# Designing an antibody against a gamma-butyrobetaine hydroxylase-like domain

The target is a gamma-butyrobetaine hydroxylase-like N-terminal domain-containing protein from the Terrabacteria group.

Target sequence: MEVTWEDGARSTYSGEQLRWACPCAECRGEAGIPGRLARVKTLNDAEVRIRDVTLVGQYALQIAFESGHATGIYTFSFLRHLV

Starting antibody Fv, numbered sequentially along each chain: VH: EVKLEESGGGLVQPGGSMKLSCAASGFDYEVPRMDWVRQSPEKGLEWVAEIFHSRKVIAIHYAESVKGRFTVSRDDSKSSVYLQMNSLRAEDTGIYYCSGQNFSYWGQGTLVTVSA VL: QVVLTQSPGIMSASPGEKVTITCSASSSVLKMYWFQQKPGTSPKLWIYSTSKLVSGVPARFRGSGSGTSYSLTISRMEAEDAATYYCQQRLFYPRTFGGGTKLEIK

In silico complex, binder last:
């Protein structure tokens, strides 16, 4: 996935990078409940292959993976600060 | 049992520097996100910084009021998160909390007083 | 940034009364989070993802809302519920908290 920002800068994100960075509560965990990725060391091909990218309002992207995981909402601010 | 413990607070003059530490224990799973939050009577609860570190991914965000002056860092070998604070101002005075797992766990806080 | 306005700022309730605390966001957020804080202690996550109770939170607490309007409800006030409650949004940077609602027991 590639993003061109208003200032002309370009960012490139792999499906693996985006899956490990997924901000959703299922992946990260919350309220003392470990996330789905908390104890996982590797991801299979379907978990990292992007199926679809959908714009959410004017502030974020929803990224769906071939595994069926689609609960991640990636704000542009979050994406801009990924390394 | 999960515990977060802040340390390093105290009295410092305006323009000075201070480094806060947060020791984490009791997690038997990866916790990629840690946050610093401060509290004062004037401003209430104010988010300060986030460090997100999961496998190959790193993301760091700062509140605008501290950007350029504060640096958050993480040492996984010591299960610790740090907040380096430079060019301190009176408005930075408050109780500084370390928080983990998207604000699910909080330490007891450490007081930072910036006064001449 | 997203401003969260809590109402009321301070309120008292008798034991057994229904209590409702509101949190209004300046922009639509997807979920709201609630914290309880008692004097001399750190905040505790109380309600997450708008309506889910943290383990150990009494069932008399309820979270609800969507868009810009969210609430925390206590069906029957108890003395131990006296505390300050904060709402938080974490969709946008900076993460922001409401100004708090101080709930006192009569």
């Amino acid at each position: 996935m590639e993003v061109t920002w208003e200032d002309g800068a370009r960012s490139t994100y792999s499906g693996e990078q985006l899956r490990w960075a997924c901000p959703c509560a299922e992946c990260r965990g919350e309220a003392g409940i470990p996330g789905r990725l908390a104890r996982v060391k590797t991801l299979n091909d379907a978990e990292v292959r992007i199926r679809d990218v959908t714009l959410v309002g004017q502030y974020a992207l929803q990224i769906a993976f071939e595994s069926g995981h689609a609960t991640g909402i990636y704000t542009f601010s979050f994406l801009r600060h990924l390394v | 049992e999960v515990k977060l413990e802040e340390s390093g607070g105290g009295l410092v003059q305006p323009g000075g520097s201070m480094k806060l530490s947060c020791a984490a224990s009791g997690f038997d799973y990866e916790v990629p996100r840690m946050d610093w939050v401060r509290q004062s009577p004037e401003k209430g609860l104010e988010w300060v910084a986030e460090i997100f570190h999961s496998r190959k991914v790193i993301a760091i965000h700062y509140a605008e009021s501290v950007k350029g002056r504060f640096t958050v860092s993480r040492d996984d070998s010591k299960s610790s998160v740090y907040l380096q604070m430079n060019s301190l101002r009176a408005e930075d005075t408050g109780i500084y909390y370390c928080s983990g797992q998207n604000f699910s766990y909080w330490g007891q806080g450490t007081l930072v007083t910036v006064s001449a | 940034q997203v401003v969260l306005t809590q109402s009321p700022g301070i309120m008292s309730a008798s034991p057994g009364e229904k209590v409702t605390i509101t949190c209004s966001a300046s922009s639509s957020v997807l979920k709201m989070y609630w914290f309880q804080q008692k004097p001399g202690t750190s905040p505790k996550l109380w309600i997450y993802s708008t309506s889910k109770l943290v383990s150990g939170v009494p069932a008399r607490f309820r979270g609800s809302g969507s868009g810009t309007s969210y609430s925390l409800t206590i069906s029957r006030m108890e003395a131990e519920d006296a505390a300050t409650y904060y709402c938080q949004q974490r969709l946008f940077y900076p993460r922001t908290f409401g100004g708090g609602t101080k709930l006192e027991i009569k």

All structures and binding changes here are computed predictions, not laboratory measurements.

Trial 1. Q: How is heavy-chain R55W predicted to fare against the target, compared with the starting design? A: It fares worse. The change replaces a flexible, positive arginine in CDR-H2 with a bulky aromatic side chain. Neither version can be placed reliably on the target, so there are no contacts to explain the difference. The starting design remains the template, the best design so far, on which the next change is made.

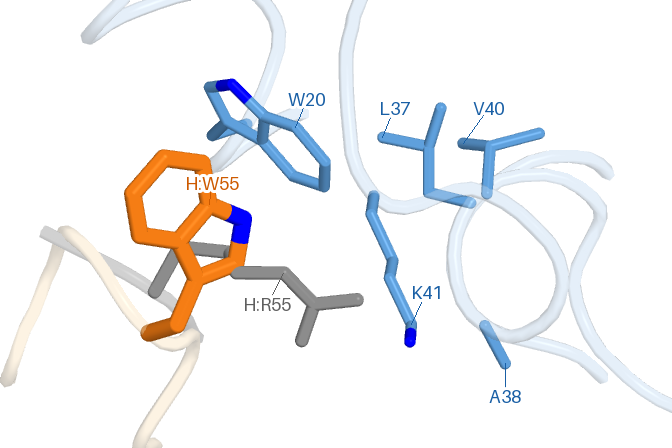
Heavy-chain R55W, with the old side chain in gray, the new one in orange, and target W20, L37, A38, V40 and K41 in blue. In every panel, a dashed line is a polar contact in that particular model; the description keeps to bonds found in a majority of the models.

Trial 2. Q: Is the predicted effect of heavy-chain Q101N on affinity positive, negative or null? A: Negative. Asparagine keeps the amide of this CDR-H3 glutamine but holds it one carbon closer to the backbone. The shorter reach may matter, though the binding arrangement is uncertain both before and after. The template keeps Q101.

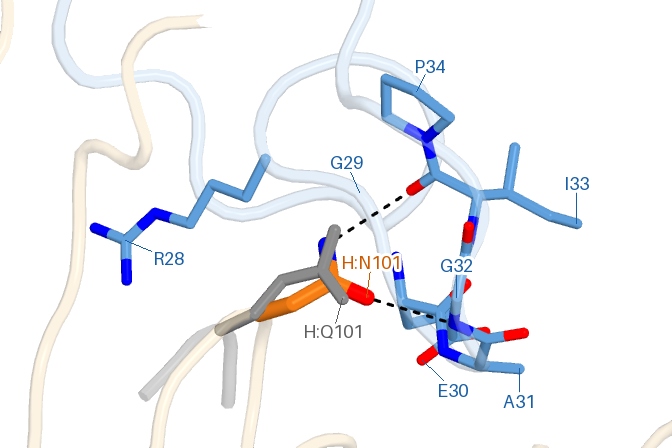
Heavy-chain Q101N, shown with the target stretch from R28 to P34.

Trial 3. Q: If the template acquires light-chain R90Q, which way is binding expected to move? A: Upward, most likely. With a neutral amide replacing a positive charge in CDR-L3, the antibody now takes up a well-defined position on the target. The glutamine makes no consistent target contact at this stage, so the benefit may come from removing the arginine's charge or bulk. R90Q joins the template.

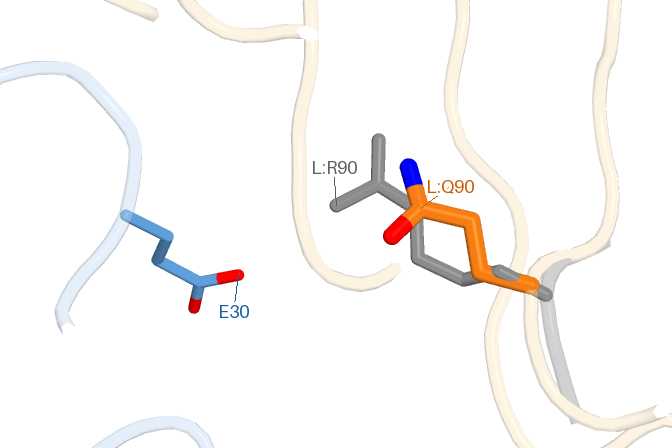
Light-chain R90Q, shown with target E30.

Trial 4. Q: How does heavy-chain E30R compare with the template in predicted binding? A: It does worse. In the template, this CDR-H1 glutamate forms a backbone-to-backbone hydrogen bond with target A38. With arginine, the antibody's placement becomes uncertain. Arginine could make the same backbone bond, so that contact does not explain the loss, but a positive charge may be unwelcome near target R39. The change is dropped.

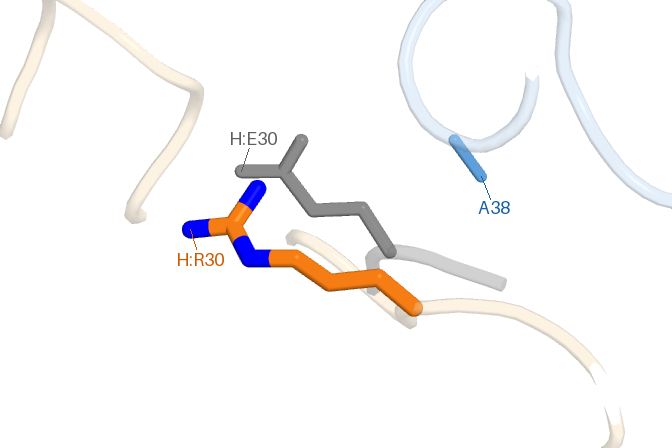
Heavy-chain E30R, shown with target A38.

Trial 5. Q: What effect does heavy-chain Y105R have on computed affinity? A: A negative one. The CDR-H3 tyrosine rests against target G32, whereas the arginine variant has no dependable binding arrangement. Glycine leaves its backbone exposed, and a flat ring probably covers that surface better than a flexible, charged chain does. The tyrosine stays.

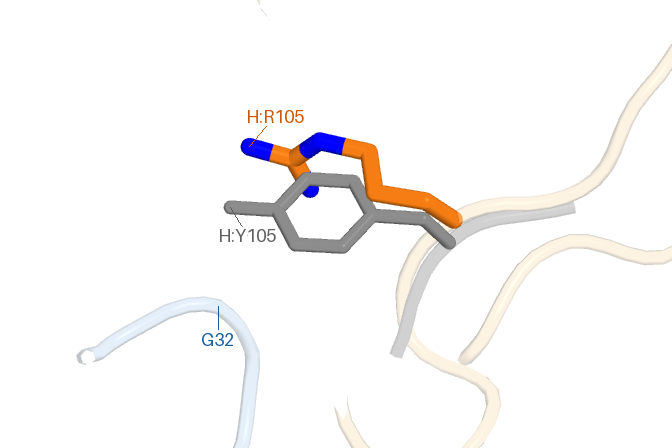
Heavy-chain Y105R, shown with target G32.

Trial 6. Q: Suppose the template takes on heavy-chain R55K: where does predicted binding go? A: Probably nowhere. The CDR-H2 arginine lies against target W20 and hydrogen-bonds to the backbone of target V40. Lysine keeps the W20 contact and loses the hydrogen bond at no clear cost. Together with the earlier tryptophan result, this suggests that a long, flexible, positive side chain suits the site. The template keeps R55.

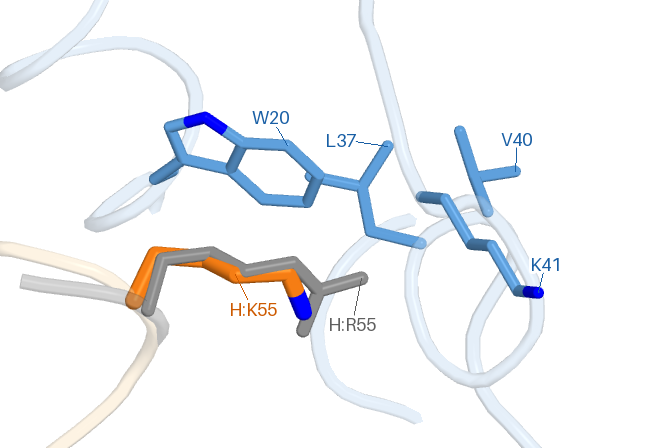
Heavy-chain R55K, shown with target W20, L37, V40 and K41.

Trial 7. Q: How is the heavy-chain I58G variant expected to fare next to the template? A: It fares better. This CDR-H2 isoleucine touches target V83 and shares a backbone hydrogen bond with it, and glycine keeps only the bond. Nearby, heavy-chain F52 gains contact with target F78, while heavy-chain V57 gains target W20 and loses target L82. Removing the branched side chain may let the loop settle so that its neighbors fit better. I58G is carried forward.

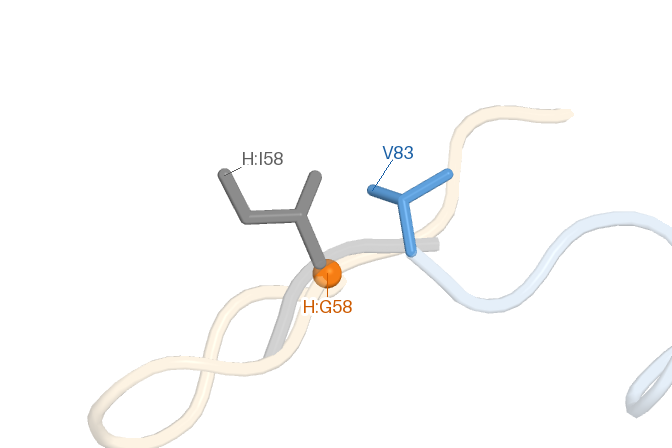
Heavy-chain I58G, shown with target V83.

Trial 8. Q: Is heavy-chain F52M positive, negative or neutral for predicted affinity? A: Strongly negative. The CDR-H2 phenylalanine nestles against target A21, R28 and F78, and with methionine the complex can no longer be modelled with confidence. Both side chains are hydrophobic, so the site seems to depend on the ring's broad, rigid face, a good partner for both an aromatic residue and an arginine. F52 stays.

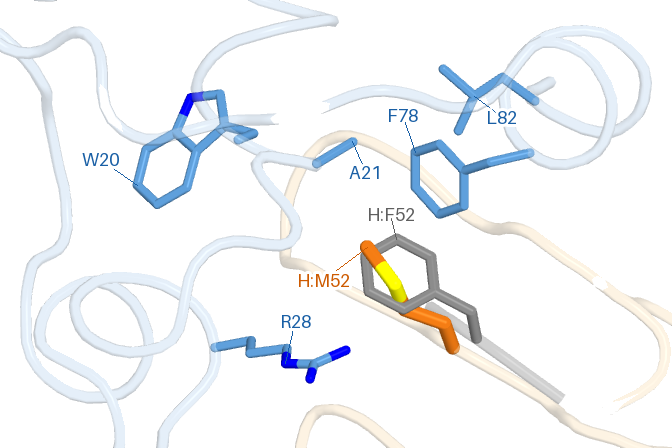
Heavy-chain F52M, shown with target W20, A21, R28, F78 and L82.

Trial 9. Q: With heavy-chain V57H added to the template, which way would modelled binding move? A: Sharply downward, most likely. The CDR-H2 valine fits against Q17, W20 and A21 on a target helix. The histidine variant finds no clear position on the target. A larger, more polar ring probably suits this snug, mostly nonpolar spot poorly. The template keeps its valine.

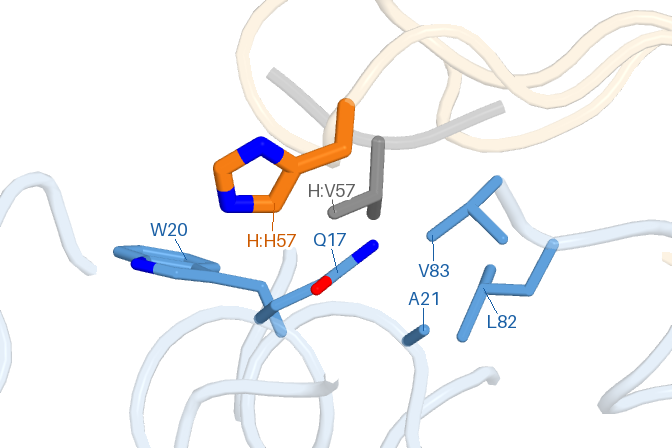
Heavy-chain V57H, shown with target Q17, W20, A21, L82 and V83.

Trial 10. Q: How does heavy-chain R33Y fare in the predictions, relative to the template? A: Far better. The CDR-H1 arginine has no lasting contact with the target, whereas tyrosine lies against target R28. Heavy-chain N102 now also meets that arginine, heavy-chain F52 reaches target L82, and heavy-chain Y29 hydrogen-bonds to the backbone of target G32. The backbone bond between heavy-chain E30 and target A38 is lost. A plausible reading is that the change removes a like charge near target R28 and gives it a ring to lean on. R33Y enters the template.

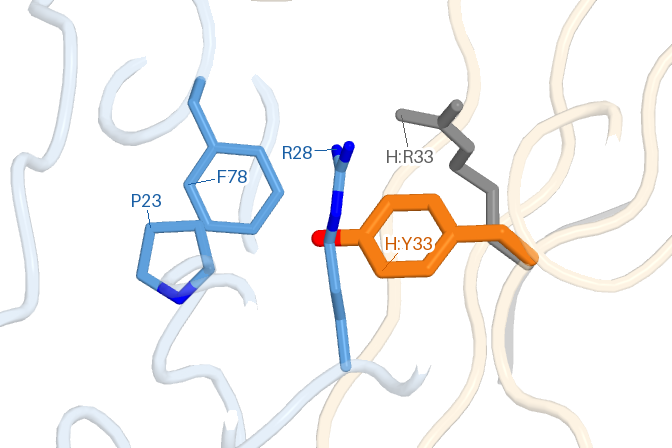
Heavy-chain R33Y, shown with target P23, R28 and F78.

Trial 11. Q: What is the expected effect of heavy-chain Q101M on affinity? A: Negative, by a wide margin. The CDR-H3 glutamine touches target G29, E30 and G32 and hydrogen-bonds to the backbone of target G32 and I33. Methionine touches target G29, G32, I33 and P34 but makes neither bond. Heavy-chain S104 gains a bond to the target G32 backbone as heavy-chain Y29 loses its own, and heavy-chain E30 and A59 part from target A38 and L82, respectively. Since asparagine also does worse, the site appears to need an amide with glutamine's reach. Q101 stays.

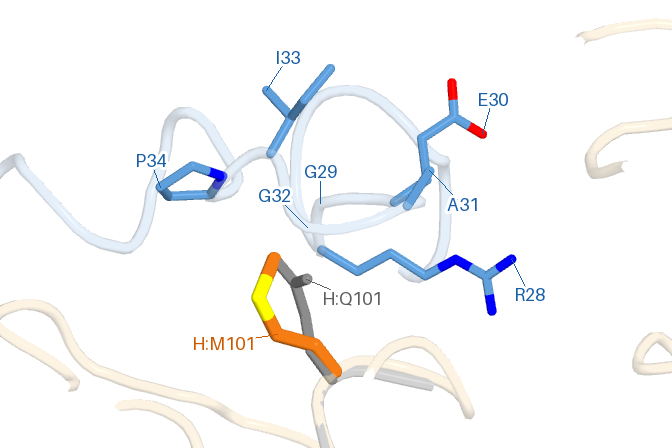
Heavy-chain Q101M, shown with target residues R28 through P34.

Trial 12. Q: If the template picks up heavy-chain D28Q, where is binding predicted to head? A: A long way down. The CDR-H1 aspartate forms a salt bridge with target R39, while neutral glutamine finds no stable partner. Heavy-chain S104 and Y105 gain hydrogen bonds to the backbone of target G32, but heavy-chain Y29 loses its bond there. Heavy-chain E30 and Q101 also lose touch with target A38 and G29, respectively. The charge pair likely anchors this edge of the interface, and the template keeps D28.

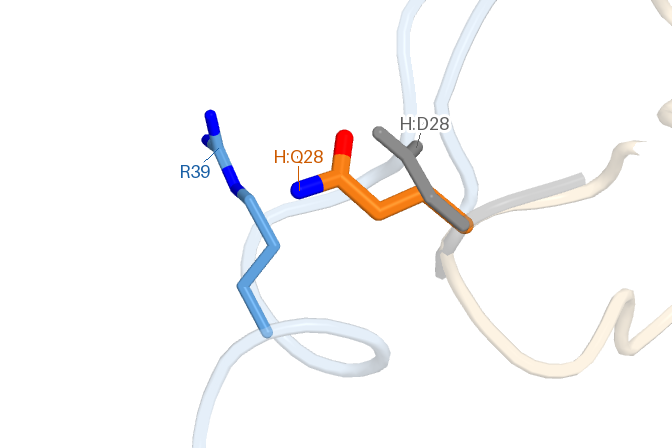
Heavy-chain D28Q, shown with target R39.

Trial 13. Q: How is heavy-chain R55K predicted to fare on the present template? A: About equally. The arginine now hydrogen-bonds to the backbone of target L37 and V40 while resting on target W20. Lysine preserves the W20 and V40 interactions but not the L37 bond, and heavy-chain A59 slips away from target L82. As in trial 6, either long, positive side chain seems to serve. The template is unchanged.

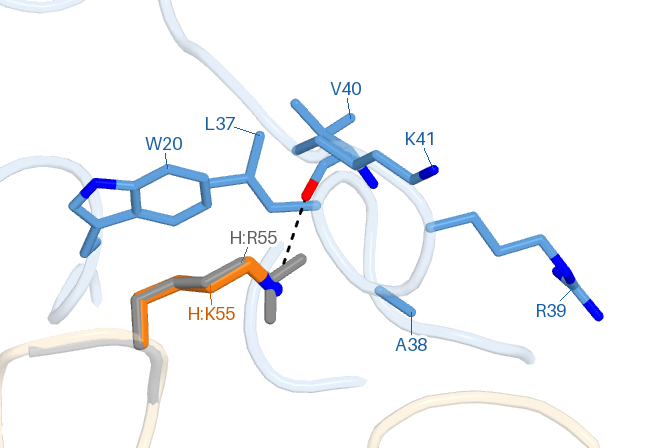
Heavy-chain R55K, shown with target W20 and target L37 through K41.

Trial 14. Q: Is the computed effect of heavy-chain A59T on affinity positive, negative or null? A: Negative. The CDR-H2 alanine sits against target H81 and L82. Threonine keeps both and adds target F78, and heavy-chain H61 gains a hydrogen bond to target S77. However, heavy-chain F52 loses target L82, heavy-chain E30 loses target A38, and heavy-chain Y29 loses its bond to the target G32 backbone. The branched side chain may win local contact by nudging the rest of the interface out of place. Alanine stays.

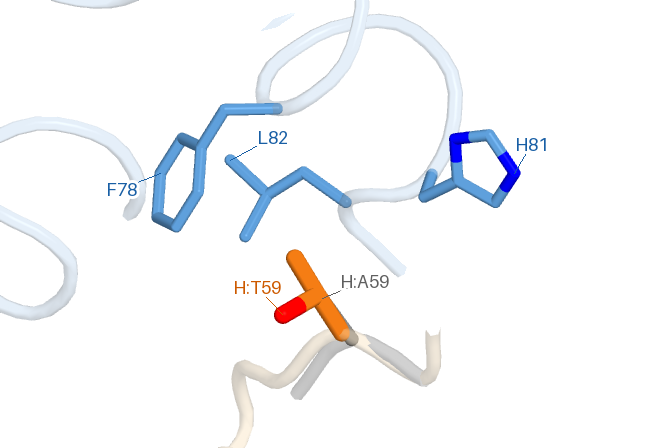
Heavy-chain A59T, shown with target F78, H81 and L82.

Trial 15. Q: Were the template to acquire heavy-chain S104R, which way would predicted binding move? A: Steeply downward, most likely. The CDR-H3 serine touches target A31 and hydrogen-bonds to its backbone. Arginine touches target A31 and G32 without that bond. A salt bridge appears between light-chain K52 and target E30, but heavy-chain Y29, E30 and F52 lose the same contacts as in trial 14. A small hydroxyl side chain probably lets the target loop approach in a way that arginine cannot. The change is dropped.

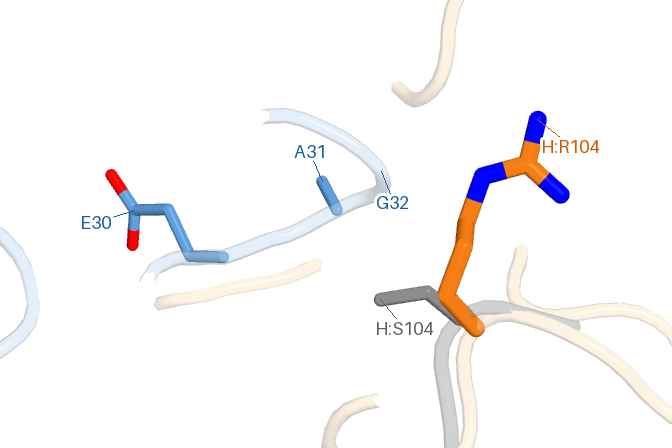
Heavy-chain S104R, shown with target E30, A31 and G32.

The best design overall combines light-chain R90Q with heavy-chain I58G and R33Y. It is predicted to bind far better than the starting design, and its interface is modelled with confidence.

Final sequence: VH: EVKLEESGGGLVQPGGSMKLSCAASGFDYEVPYMDWVRQSPEKGLEWVAEIFHSRKVGAIHYAESVKGRFTVSRDDSKSSVYLQMNSLRAEDTGIYYCSGQNFSYWGQGTLVTVSA VL: QVVLTQSPGIMSASPGEKVTITCSASSSVLKMYWFQQKPGTSPKLWIYSTSKLVSGVPARFRGSGSGTSYSLTISRMEAEDAATYYCQQQLFYPRTFGGGTKLEIK

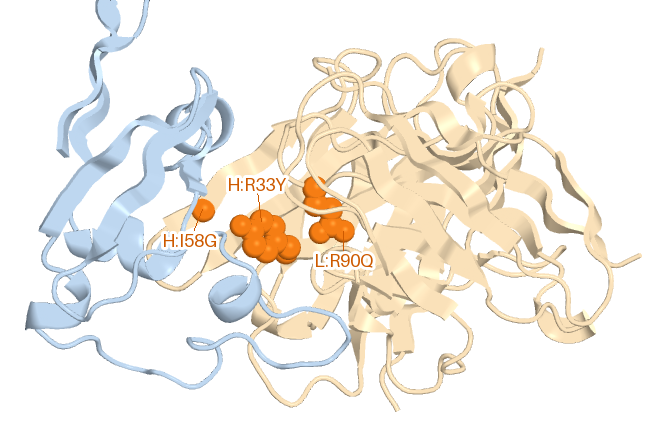
The whole final complex, with the target in pale blue, the antibody in pale orange, and the side chains that differ from the start as orange spheres.

So what does this target want from a binder? Around target R28, the predictions favor neutral partners in place of arginines. Heavy-chain Y33 offers it an aromatic ring, and in the final complex light-chain Q90 both touches it and hydrogen-bonds to it. Target R39, in contrast, is best served by an opposite charge, supplied by heavy-chain D28.

Along the target loop from G29 to P34, they favor side chains that match exposed backbone: a full-length amide at heavy-chain Q101, a small hydroxyl at heavy-chain S104 and a flat ring at heavy-chain Y105. Heavy-chain Y29 also bonds to this backbone, and light-chain Y33 and S49 bond to target E30, although no trial tests those positions directly.

Against the target helices and the nearby L82 and V83, they favor a closely fitted heavy-chain CDR-H2, with an aromatic F52, a compact hydrophobic V57, a glycine at 58 and a small A59. Heavy-chain position 55 accepts arginine or lysine beside target W20.

The predictions argue against arginine at heavy-chain 30, 33, 104 and 105 or at light-chain 90, against tryptophan at heavy-chain 55, and against extra bulk at heavy-chain 57 to 59. They also discourage seemingly mild swaps that give up the ring of heavy-chain F52, the charge of heavy-chain D28, or the amide or reach of heavy-chain Q101.